# Substitutions in an antibody Fv against a gammaproteobacterial recombinase

Target, a recombinase from Gammaproteobacteria: MNKADKARFDALTDQGCIVCRLVLSVWTPPDIHHLRSGVGMGQRSGHERTIPLCHTHHQGQWGIHAMGTRAWEAHFGYSEERLLTITNALLRGEQCEA

Starting Fv (heavy chain H:, light chain L:, each numbered sequentially): VH: QVQLKESGPGLVAPSQSLSITCTVSGFSLTRYGVNWVRQPPGKGLEWLGMITGSGRTFYNSALKSRLSISKDNSKSQVFLKMNSLHTDDTARYYCARIKGPELDYWGQGTTLTVSS VL: DIQMTQSPASLSASVGETVTITCRASGNIMSYLAWYQQKQGKSPQLLVYYASELADGVPSRFSGSGSGTQYSLKINSLQPEDFGSYYCQHLGSGPRTFGGGTKLEIK

Predicted starting complex, target first:
């Protein structure tokens, strides 16, 4: 993992779970989730296509891995791509909620 | 080790103002938010409001005109102020840490009595 | 504001029995609900978050369930230490209201 990737992941950790931030207005310690959308057969998501998700929204009963991407996006009303856009805007210091 | 401790005046006359301090340790107020909750004697829990890591505040709509929550991150302190006290404000007051949506650590509470 | 209706207000039960406490929200709260236990003279303690996730150290005889507007806390095989008060709380955006509480007493 190079210096840029480590800096990104540290910044995502400081940002907190993006769903908790947008839906609940709280900071929650996150895991780093690699987007599953936009990955073709035989390809892997790059470290730049990551969003911060807490256990509950990542691996828990209501998490993207447990529900699957389509059901999860329908349930929370955000696509992975939209969340990535918001996450990157927050990293650049752009205006966002909470 | 995460700890929260409330401190306040104990006894206050009606129409006066309340100031309670929540002193925290073991976590940063720049990340974790803090809720305020009260419990009148023999009754249930009532949510008062919260302050987020970024400093945004949210209040119980019925009490909003009388409540103010603020903090000092460098002193690890959160402050609850309530104006125009009346005897119905007699309660035990708690601060609690927000982790995710839940309140995972609570202080022991401090009792406020509003009496002549 | 979301209102939380908790029932029953009080409940008497014997050690070994199974009990269920319910919370009804006035609108969909998307499983953003916690359950707390409060023993006499003590601060509340988290039992369940996100409707069904057990907090660390909580015995498996406790379980939470529900979605939308209807939620339940079930306590299997009651133990002496389970008697006390129980509260649900809405944890979503807006006021984070508590249910009215359920006092669980030994029969």
């Amino acid at each position: 993992m190079n210096k840029a990737d480590k800096a990104r992941f540290d910044a995502l950790t400081d940002q907190g779970c993006i769903v908790c931030r947008l839906v609940l207005s709280v900071w929650t310690p996150p895991d780093i989730h690699h987007l599953r959308s936009g990955v073709g057969m035989g390809q892997r998501s790059g470290h730049e296509r990551t969003i911060p998700l807490c256990h509950t929204h990542h691996q828990g009963q209501w998490g993207i891995h447990a529900m699957g991407t389509r059901a999860w996006e329908a349930h929370f009303g955000y696509s992975e791509e939209r969340l990535l856009t918001i996450t990157n805007a927050l990293l650049r210091g752009e205006q966002c909620e909470a | 080790q995460v700890q929260l401790k409330e401190s306040g005046p104990g006894l206050v006359a009606p129409s006066q103002s309340l100031s309670i301090t929540c002193t925290v340790s073991g976590f940063s107020l720049t990340r974790y938010g803090v809720n305020w909750v009260r419990q009148p004697p023999g009754k249930g829990l009532e949510w008062l409001g919260m302050i987020t890591g970024s400093g945004r505040t949210f209040y119980n709509s019925a009490l909003k005109s009388r409540l103010s929550i603020s903090k000092d991150n460098s002193k690890s302190q959160v402050f609850l102020k309530m104006n125009s006290l009346h005897t119905d404000d007699t309660a035990r007051y708690y601060c609690a840490r927000i982790k995710g949506p839940e309140l995972d650590y609570w202080g022991q509470g401090t009792t406020l009595t509003v009496s002549s | 504001d979301i209102q939380m209706t908790q029932s029953p207000a009080s409940l008497s039960a014997s050690v070994g029995e199974t009990v269920t406490i319910t919370c009804r929200a006035s609108g969909n709260i998307m499983s953003y609900l916690a359950w707390y236990q409060q023993k006499q003279g003590k601060s509340p303690q988290l039992l369940v978050y996100y409707a069904s996730e057990l907090a660390d150290g909580v015995p498996s005889r406790f379980s939470g369930s529900g979605s939308g507007t209807q939620y339940s806390l079930k306590i299997n095989s009651l133990q002496p230490e389970d008697f006390g008060s129980y509260y649900c709380q809405h944890l979503g955006s807006g006021p984070r209201t508590f249910g009215g509480g359920t006092k669980l007493e030994i029969k």

All structures and outcomes here come from comparing predicted complexes, and none is measured.

## Trial 1: L:M30K

L:M30 in CDR-L1 rests against target F76 and is changed to lysine. Computed binding goes down relative to the starting Fv, which remains the working design. The variant has no reliable pose, but a charged side chain may be a poorer partner than methionine for that aromatic ring in this setting.

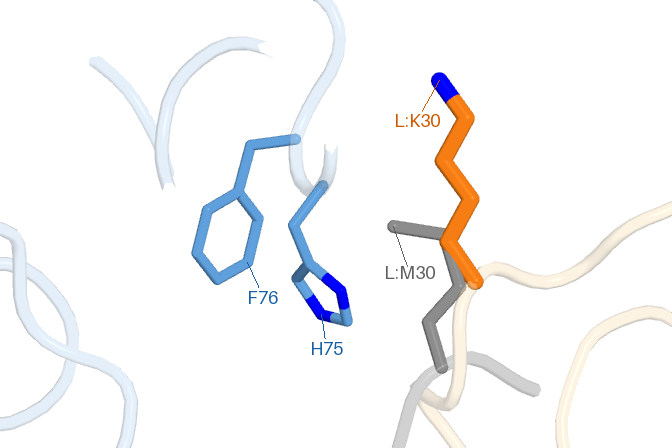
L:M30K beside target H75 and F76, with the old side chain gray, the new one orange and target residues blue. In every panel, a dashed line is a polar contact in that particular model; the discussion ignores those that don't recur across predictions.

## Trial 2: H:R31H, H:K99F, L:Y49N, L:Y50D

H:R31 forms a salt bridge with target D14 and lies against W27, while H:K99 meets P29. Framework residue L:Y49 grazes target T56, and L:Y50 covers T56 and W62. With all four replaced, predicted affinity falls sharply. No dependable complex emerges, and the cost could lie in the salt bridge, the aromatic packing or both.

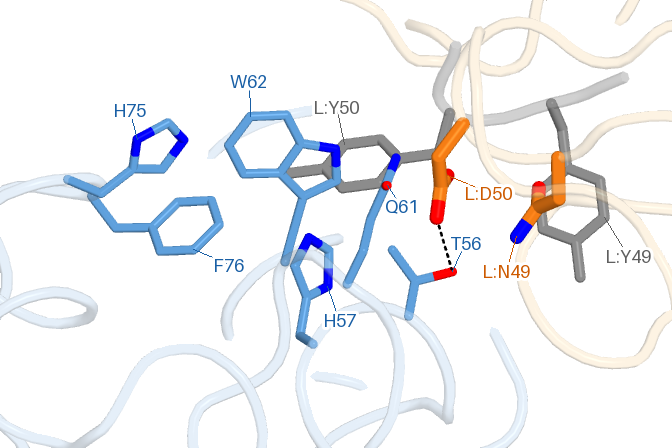
L:Y50D and L:Y49N with target T56, H57, Q61, W62, H75 and F76.

## Trial 3: L:Y50D

Aspartate alone now replaces the CDR-L2 tyrosine that covers target T56 and W62. This is a much poorer predicted binder, with no trustworthy pose. In the starting background, a short acid apparently cannot make up for the ring's packing.

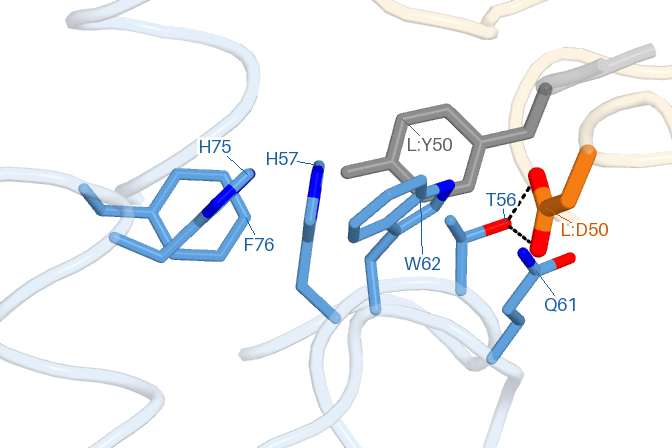
L:Y50D near target T56, H57, Q61 and W62.

## Trial 4: L:S31R, L:Y32P, L:S52L, L:S93R

L:Y32 nestles among target V23, L24 and F76 and hydrogen-bonds to H57. Of the serines, L:S31 touches target W62, L:S52 hydrogen-bonds to Q61, and L:S93 brushes V23 and L24. Computed binding goes down steeply, and the Fv cannot be placed with confidence. Proline is a plausible cause, since it removes the ring and constrains the loop, but its effect is not isolated.

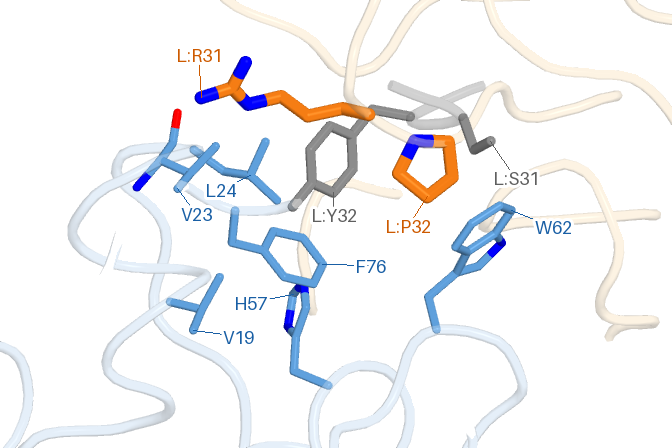
L:Y32P and L:S31R overlaid on the working design's pose, with target V23, L24, H57, W62 and F76.

## Trial 5: H:Y32L, H:T52L, H:S54N, L:Y32H

H:Y32 lies against target W27 and P29, H:T52 skims S25, and H:S54 has no consistent partner. L:Y32, which contacts target V23, L24, H57 and F76, becomes histidine. Predicted affinity falls a long way. The new contacts are uncertain, though shrinking both tyrosines could leave nonpolar target surface poorly covered.

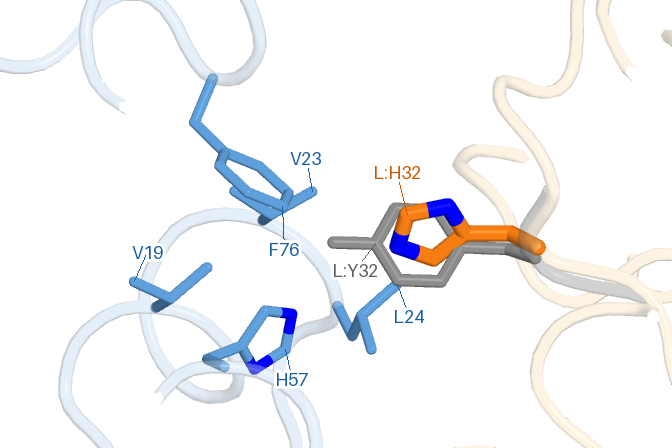
L:Y32H overlaid on the working design's pose, with target V19, V23, L24, H57 and F76.

## Trial 6: H:G100A, L:Y32P, L:S52T, L:L91I

The backbone of H:G100 in CDR-H3 hydrogen-bonds to target T28. L:Y32 occupies the patch around target L24 and H57, L:S52 bonds to Q61, and L:L91 just reaches L24. The variant is a far poorer predicted binder and has no settled pose. It shares L:Y32P with trial 4, which adds suspicion without clearing the other substitutions.

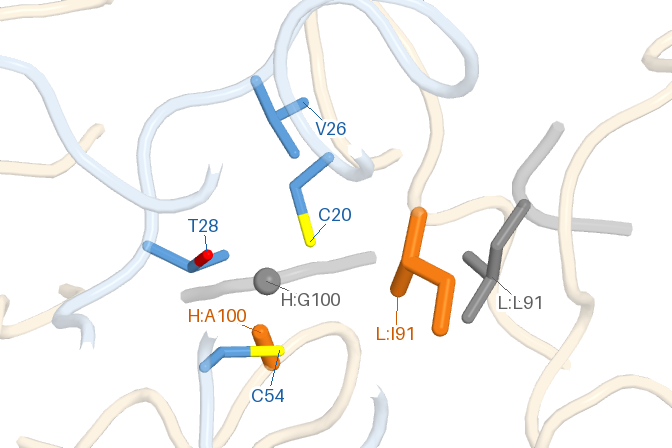
H:G100A and L:L91I with target C20, V26, T28 and C54.

## Trial 7: H:K99G, L:M30K, L:Y50D

Glycine replaces H:K99, which leans on target P29. Alongside it come the substitutions at L:M30, against target F76, and L:Y50, against T56 and W62. Predicted affinity rises, and this becomes the working design.

L:D50 packs against and hydrogen-bonds to target T56, L:K30 meets H75, and H:G99 only brushes W27, T28 and P29. The H:G100 backbone bond moves from target T28 to T56, and L:Y32 adds packing with H57. Both light-chain substitutions lose on their own, so context matters. Glycine may let CDR-H3 settle in a way that suits them, although it is never tested alone.

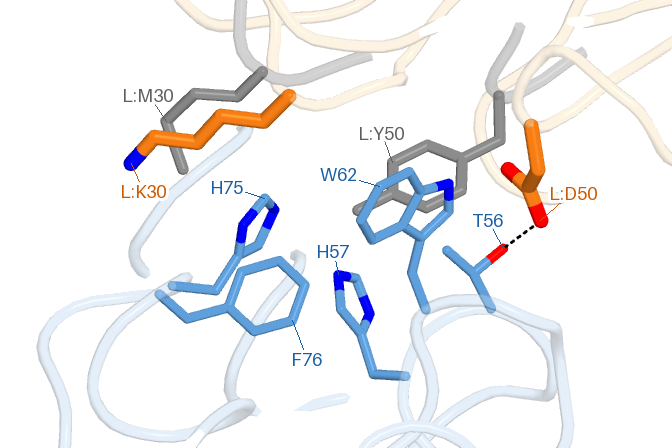
L:Y50D and L:M30K with target T56, H57, W62, H75 and F76.

## Trial 8: H:R31Q, H:R56S, L:E53R

H:R31 pairs with target D14 and touches W27, H:R56 grazes S25, and L:E53 hydrogen-bonds to the Q61 backbone. Computed binding goes down heavily, leaving no credible pose. Glutamine cannot keep the salt bridge and arginine reverses the charge at L:53, so either might contribute.

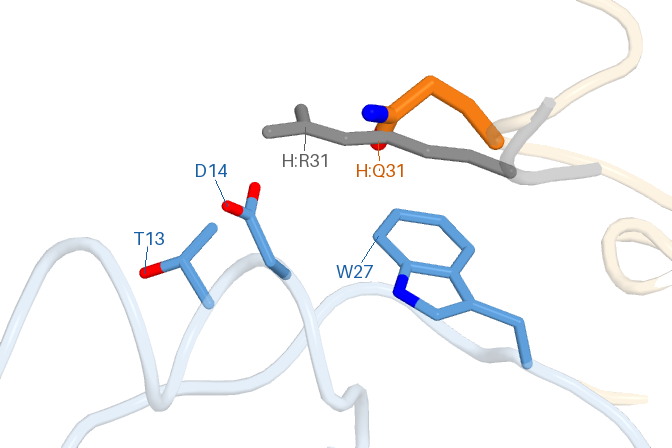
H:R31Q overlaid on the working design's pose, with target T13, D14 and W27.

## Trial 9: L:K30R, L:S52N, L:E53W

L:K30 rests on target H75, while L:S52 and L:E53 both hydrogen-bond to Q61. The result is a poorer predicted binder. L:N52 keeps its bond, but L:W53 offers only packing against target Q61, and L:R30 merely skims V23 and W62. H:G100 also loses its bond to target T56. The added bulk probably fails to repay these lost contacts.

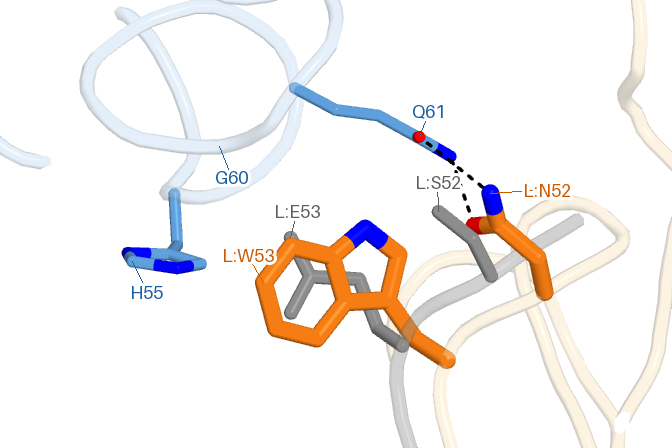
L:E53W and L:S52N with target H55, G60 and Q61.

## Trial 10: H:T52F, L:S31D, L:S52D

H:T52 lightly touches target S25, L:S31 sits against W62, and L:S52 bonds to Q61. Predicted affinity falls markedly. Without a reliable complex, crowding by phenylalanine and repulsion among the acids around L:D50 and L:E53 are only possibilities.

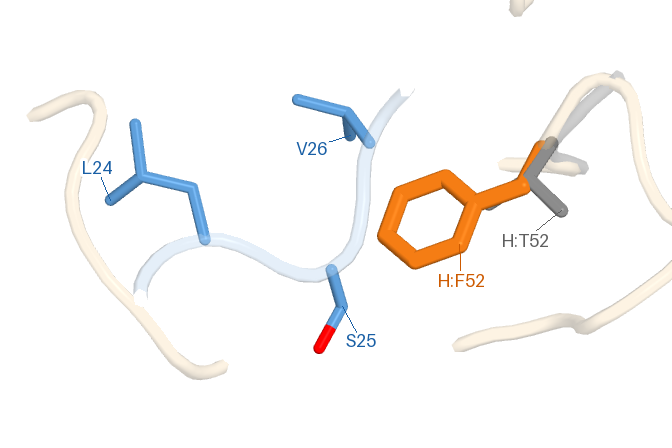
H:T52F overlaid on the working design's pose, with target L24, S25 and V26.

## Trial 11: L:S31E

Glutamate replaces the CDR-L1 serine beside target W62. Computed binding goes up, and the substitution joins the working design. L:E31 retains that packing and adds a hydrogen bond to target H75, while L:R96 loses its bond to the L24 backbone. Glutamate's reach suits the histidine, though that bond need not be the source of the gain.

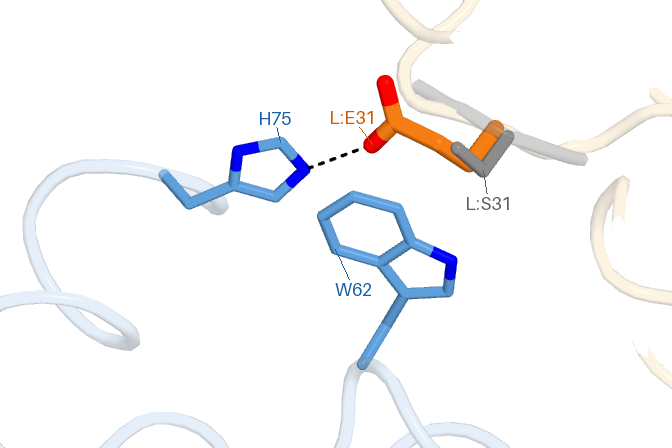
L:S31E with target W62 and H75.

## Trial 12: H:F58T, H:P101Y, L:S52H

H:F58 lies over target S25, H:P101 presses against L24, and L:S52 bonds to Q61. This variant is a much poorer predicted binder, and its placement is unresolved. Exchanging a compact, rigid proline for tyrosine could disturb CDR-H3, but the other substitutions may matter as much.

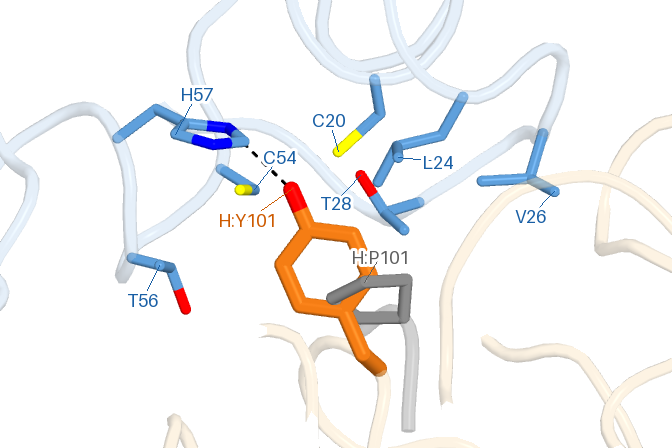
H:P101Y with target C20, L24, V26, T28, C54, T56 and H57.

## Trial 13: H:F58Y

The CDR-H2 phenylalanine over target S25 gains a hydroxyl. Predicted affinity falls steeply. No dependable pose is available, so contacts cannot explain why such a small addition costs so much here.

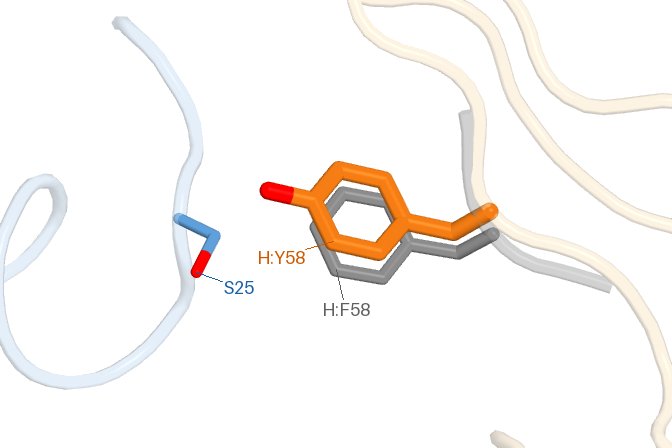
H:F58Y overlaid on the working design's pose, with target S25.

## Trial 14: L:E31A

Alanine replaces the glutamate that touches target W62 and bonds to H75. Computed binding is about unchanged, and the working design keeps L:E31. L:A31 still meets target W62, and H:Y32 picks up packing with P29. The lost hydrogen bond seems dispensable, or is offset by that packing.

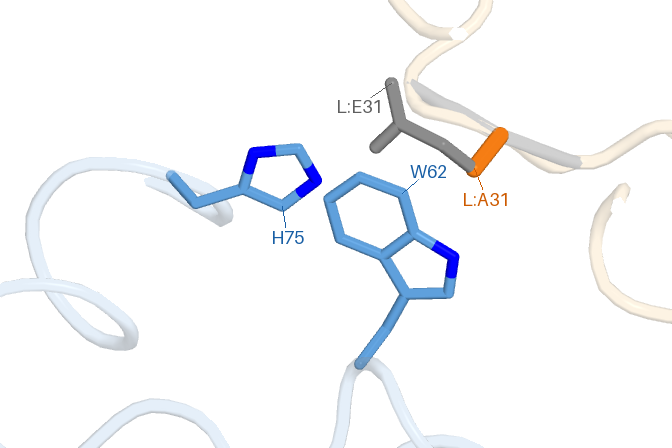
L:E31A with target W62 and H75.

## Trial 15: H:G33A, H:F58Y, L:E31A, L:Y49S

H:G33 has no lasting target contact, and H:F58 covers target S25. L:E31 engages target W62 and H75, while L:Y49 grazes H55. The combination is a better predicted binder, and all four substitutions enter the working design.

H:A33 just reaches target V26, H:Y58 stays on S25, L:A31 stays on W62, and L:S49 has no steady partner. H:P101 gains packing with target C20 and L:K30 a backbone hydrogen bond to H75, while L:E53 loses its bond to the Q61 backbone. Since H:F58Y alone loses badly and L:E31A alone is neutral, a joint adjustment of the loops is plausible, with no single substitution earning the credit.

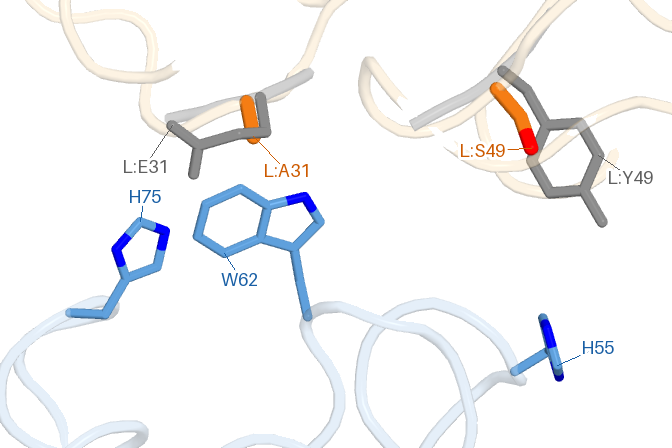
L:E31A and L:Y49S with target H55, W62 and H75.

## Trial 16: H:G100I, L:D50N, L:L91F

H:G100 bonds through its backbone to target T56. L:D50 packs against and bonds to T56 too, with a backbone bond to W62, and L:L91 skims L24. Predicted affinity holds roughly level, so the working design stands.

L:N50 preserves the aspartate's contacts, suggesting that hydrogen bonding matters more than charge there. H:I100 only brushes target T56 and L:S93 loses packing with L24, but H:P101 now meets T56 and L:F91 rests on L24. These changes may cancel.

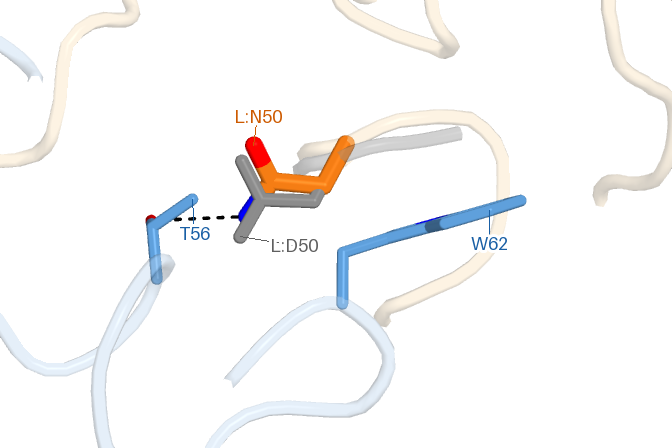
L:D50N with target T56 and W62.

## Trial 17: H:M50S, L:Y32L, L:S52L

H:M50 contacts target V26, and L:S52 bonds to Q61. L:Y32 sits among target V23, L24, H57 and F76, with a hydrogen bond to H57. Computed binding goes down greatly, and no convincing pose forms. Neither leucine side chain can hydrogen-bond, and serine lacks methionine's nonpolar reach, so several losses may add up.

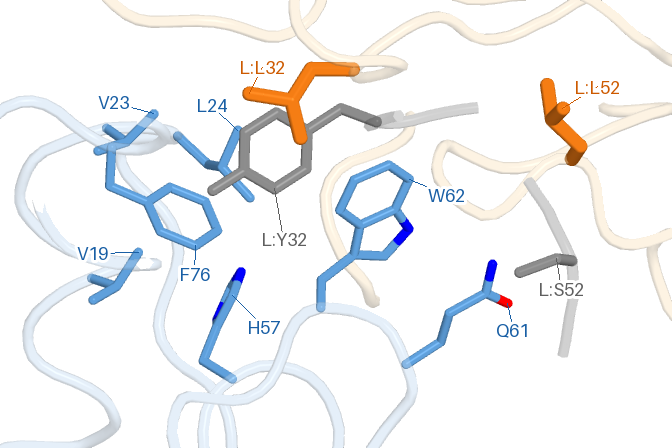
L:Y32L and L:S52L with target V23, L24, H57, Q61, W62 and F76.

## The resulting design and what the predictions favor

The best design is that of trial 15: VH: QVQLKESGPGLVAPSQSLSITCTVSGFSLTRYAVNWVRQPPGKGLEWLGMITGSGRTYYNSALKSRLSISKDNSKSQVFLKMNSLHTDDTARYYCARIGGPELDYWGQGTTLTVSS VL: DIQMTQSPASLSASVGETVTITCRASGNIKAYLAWYQQKQGKSPQLLVSDASELADGVPSRFSGSGSGTQYSLKINSLQPEDFGSYYCQHLGSGPRTFGGGTKLEIK

It carries H:G33A, H:F58Y, H:K99G, L:M30K, L:S31A, L:Y49S and L:Y50D. It is a far better predicted binder than the start, with a confidently modelled interface.

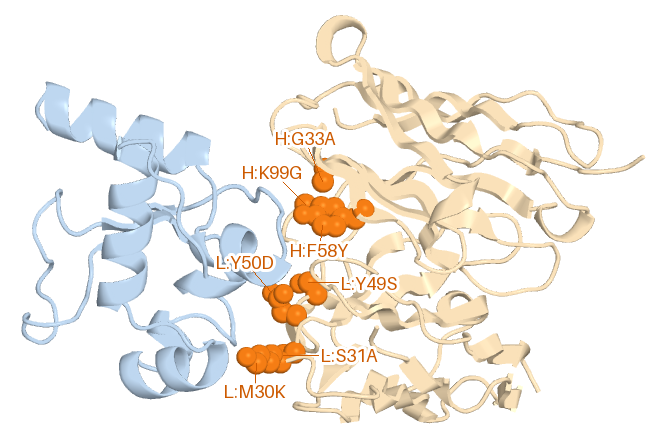
The whole final complex, with the target pale blue, the binder pale orange and side chains that differ from the start as orange spheres.

On the light chain, the predictions favor tyrosine at L:32, whose ring and hydroxyl suit the mixed surface of target V23, L24, H57 and F76. Small polar side chains serve CDR-L2: aspartate or asparagine at L:50 for target T56, in the later background, and serine at L:52 for Q61. Nearby, L:E53 ends up hydrogen-bonded to target H55. Alanine or glutamate suffices at L:31 against target W62, while L:K30 makes a backbone bond to H75 and L:S93 meets L24.

On the heavy chain, the favored design keeps a positive H:R31 opposite target D14 and an aromatic H:Y32 on W27. Nonpolar H:M50 and H:I98 cover target V26, H:Y58 lies on S25, and compact H:P101 fits against C20 and L24, following two glycines, of which H:G100 bonds to T56.

The predictions argue against replacing L:Y32 or H:R31 and against adding bulk at H:52, H:101 or L:52, though that evidence comes entirely from combined substitutions. They also caution against transferring L:M30K, L:Y50D or H:F58Y singly: each lowers predicted affinity alone and is favored only as part of a combination.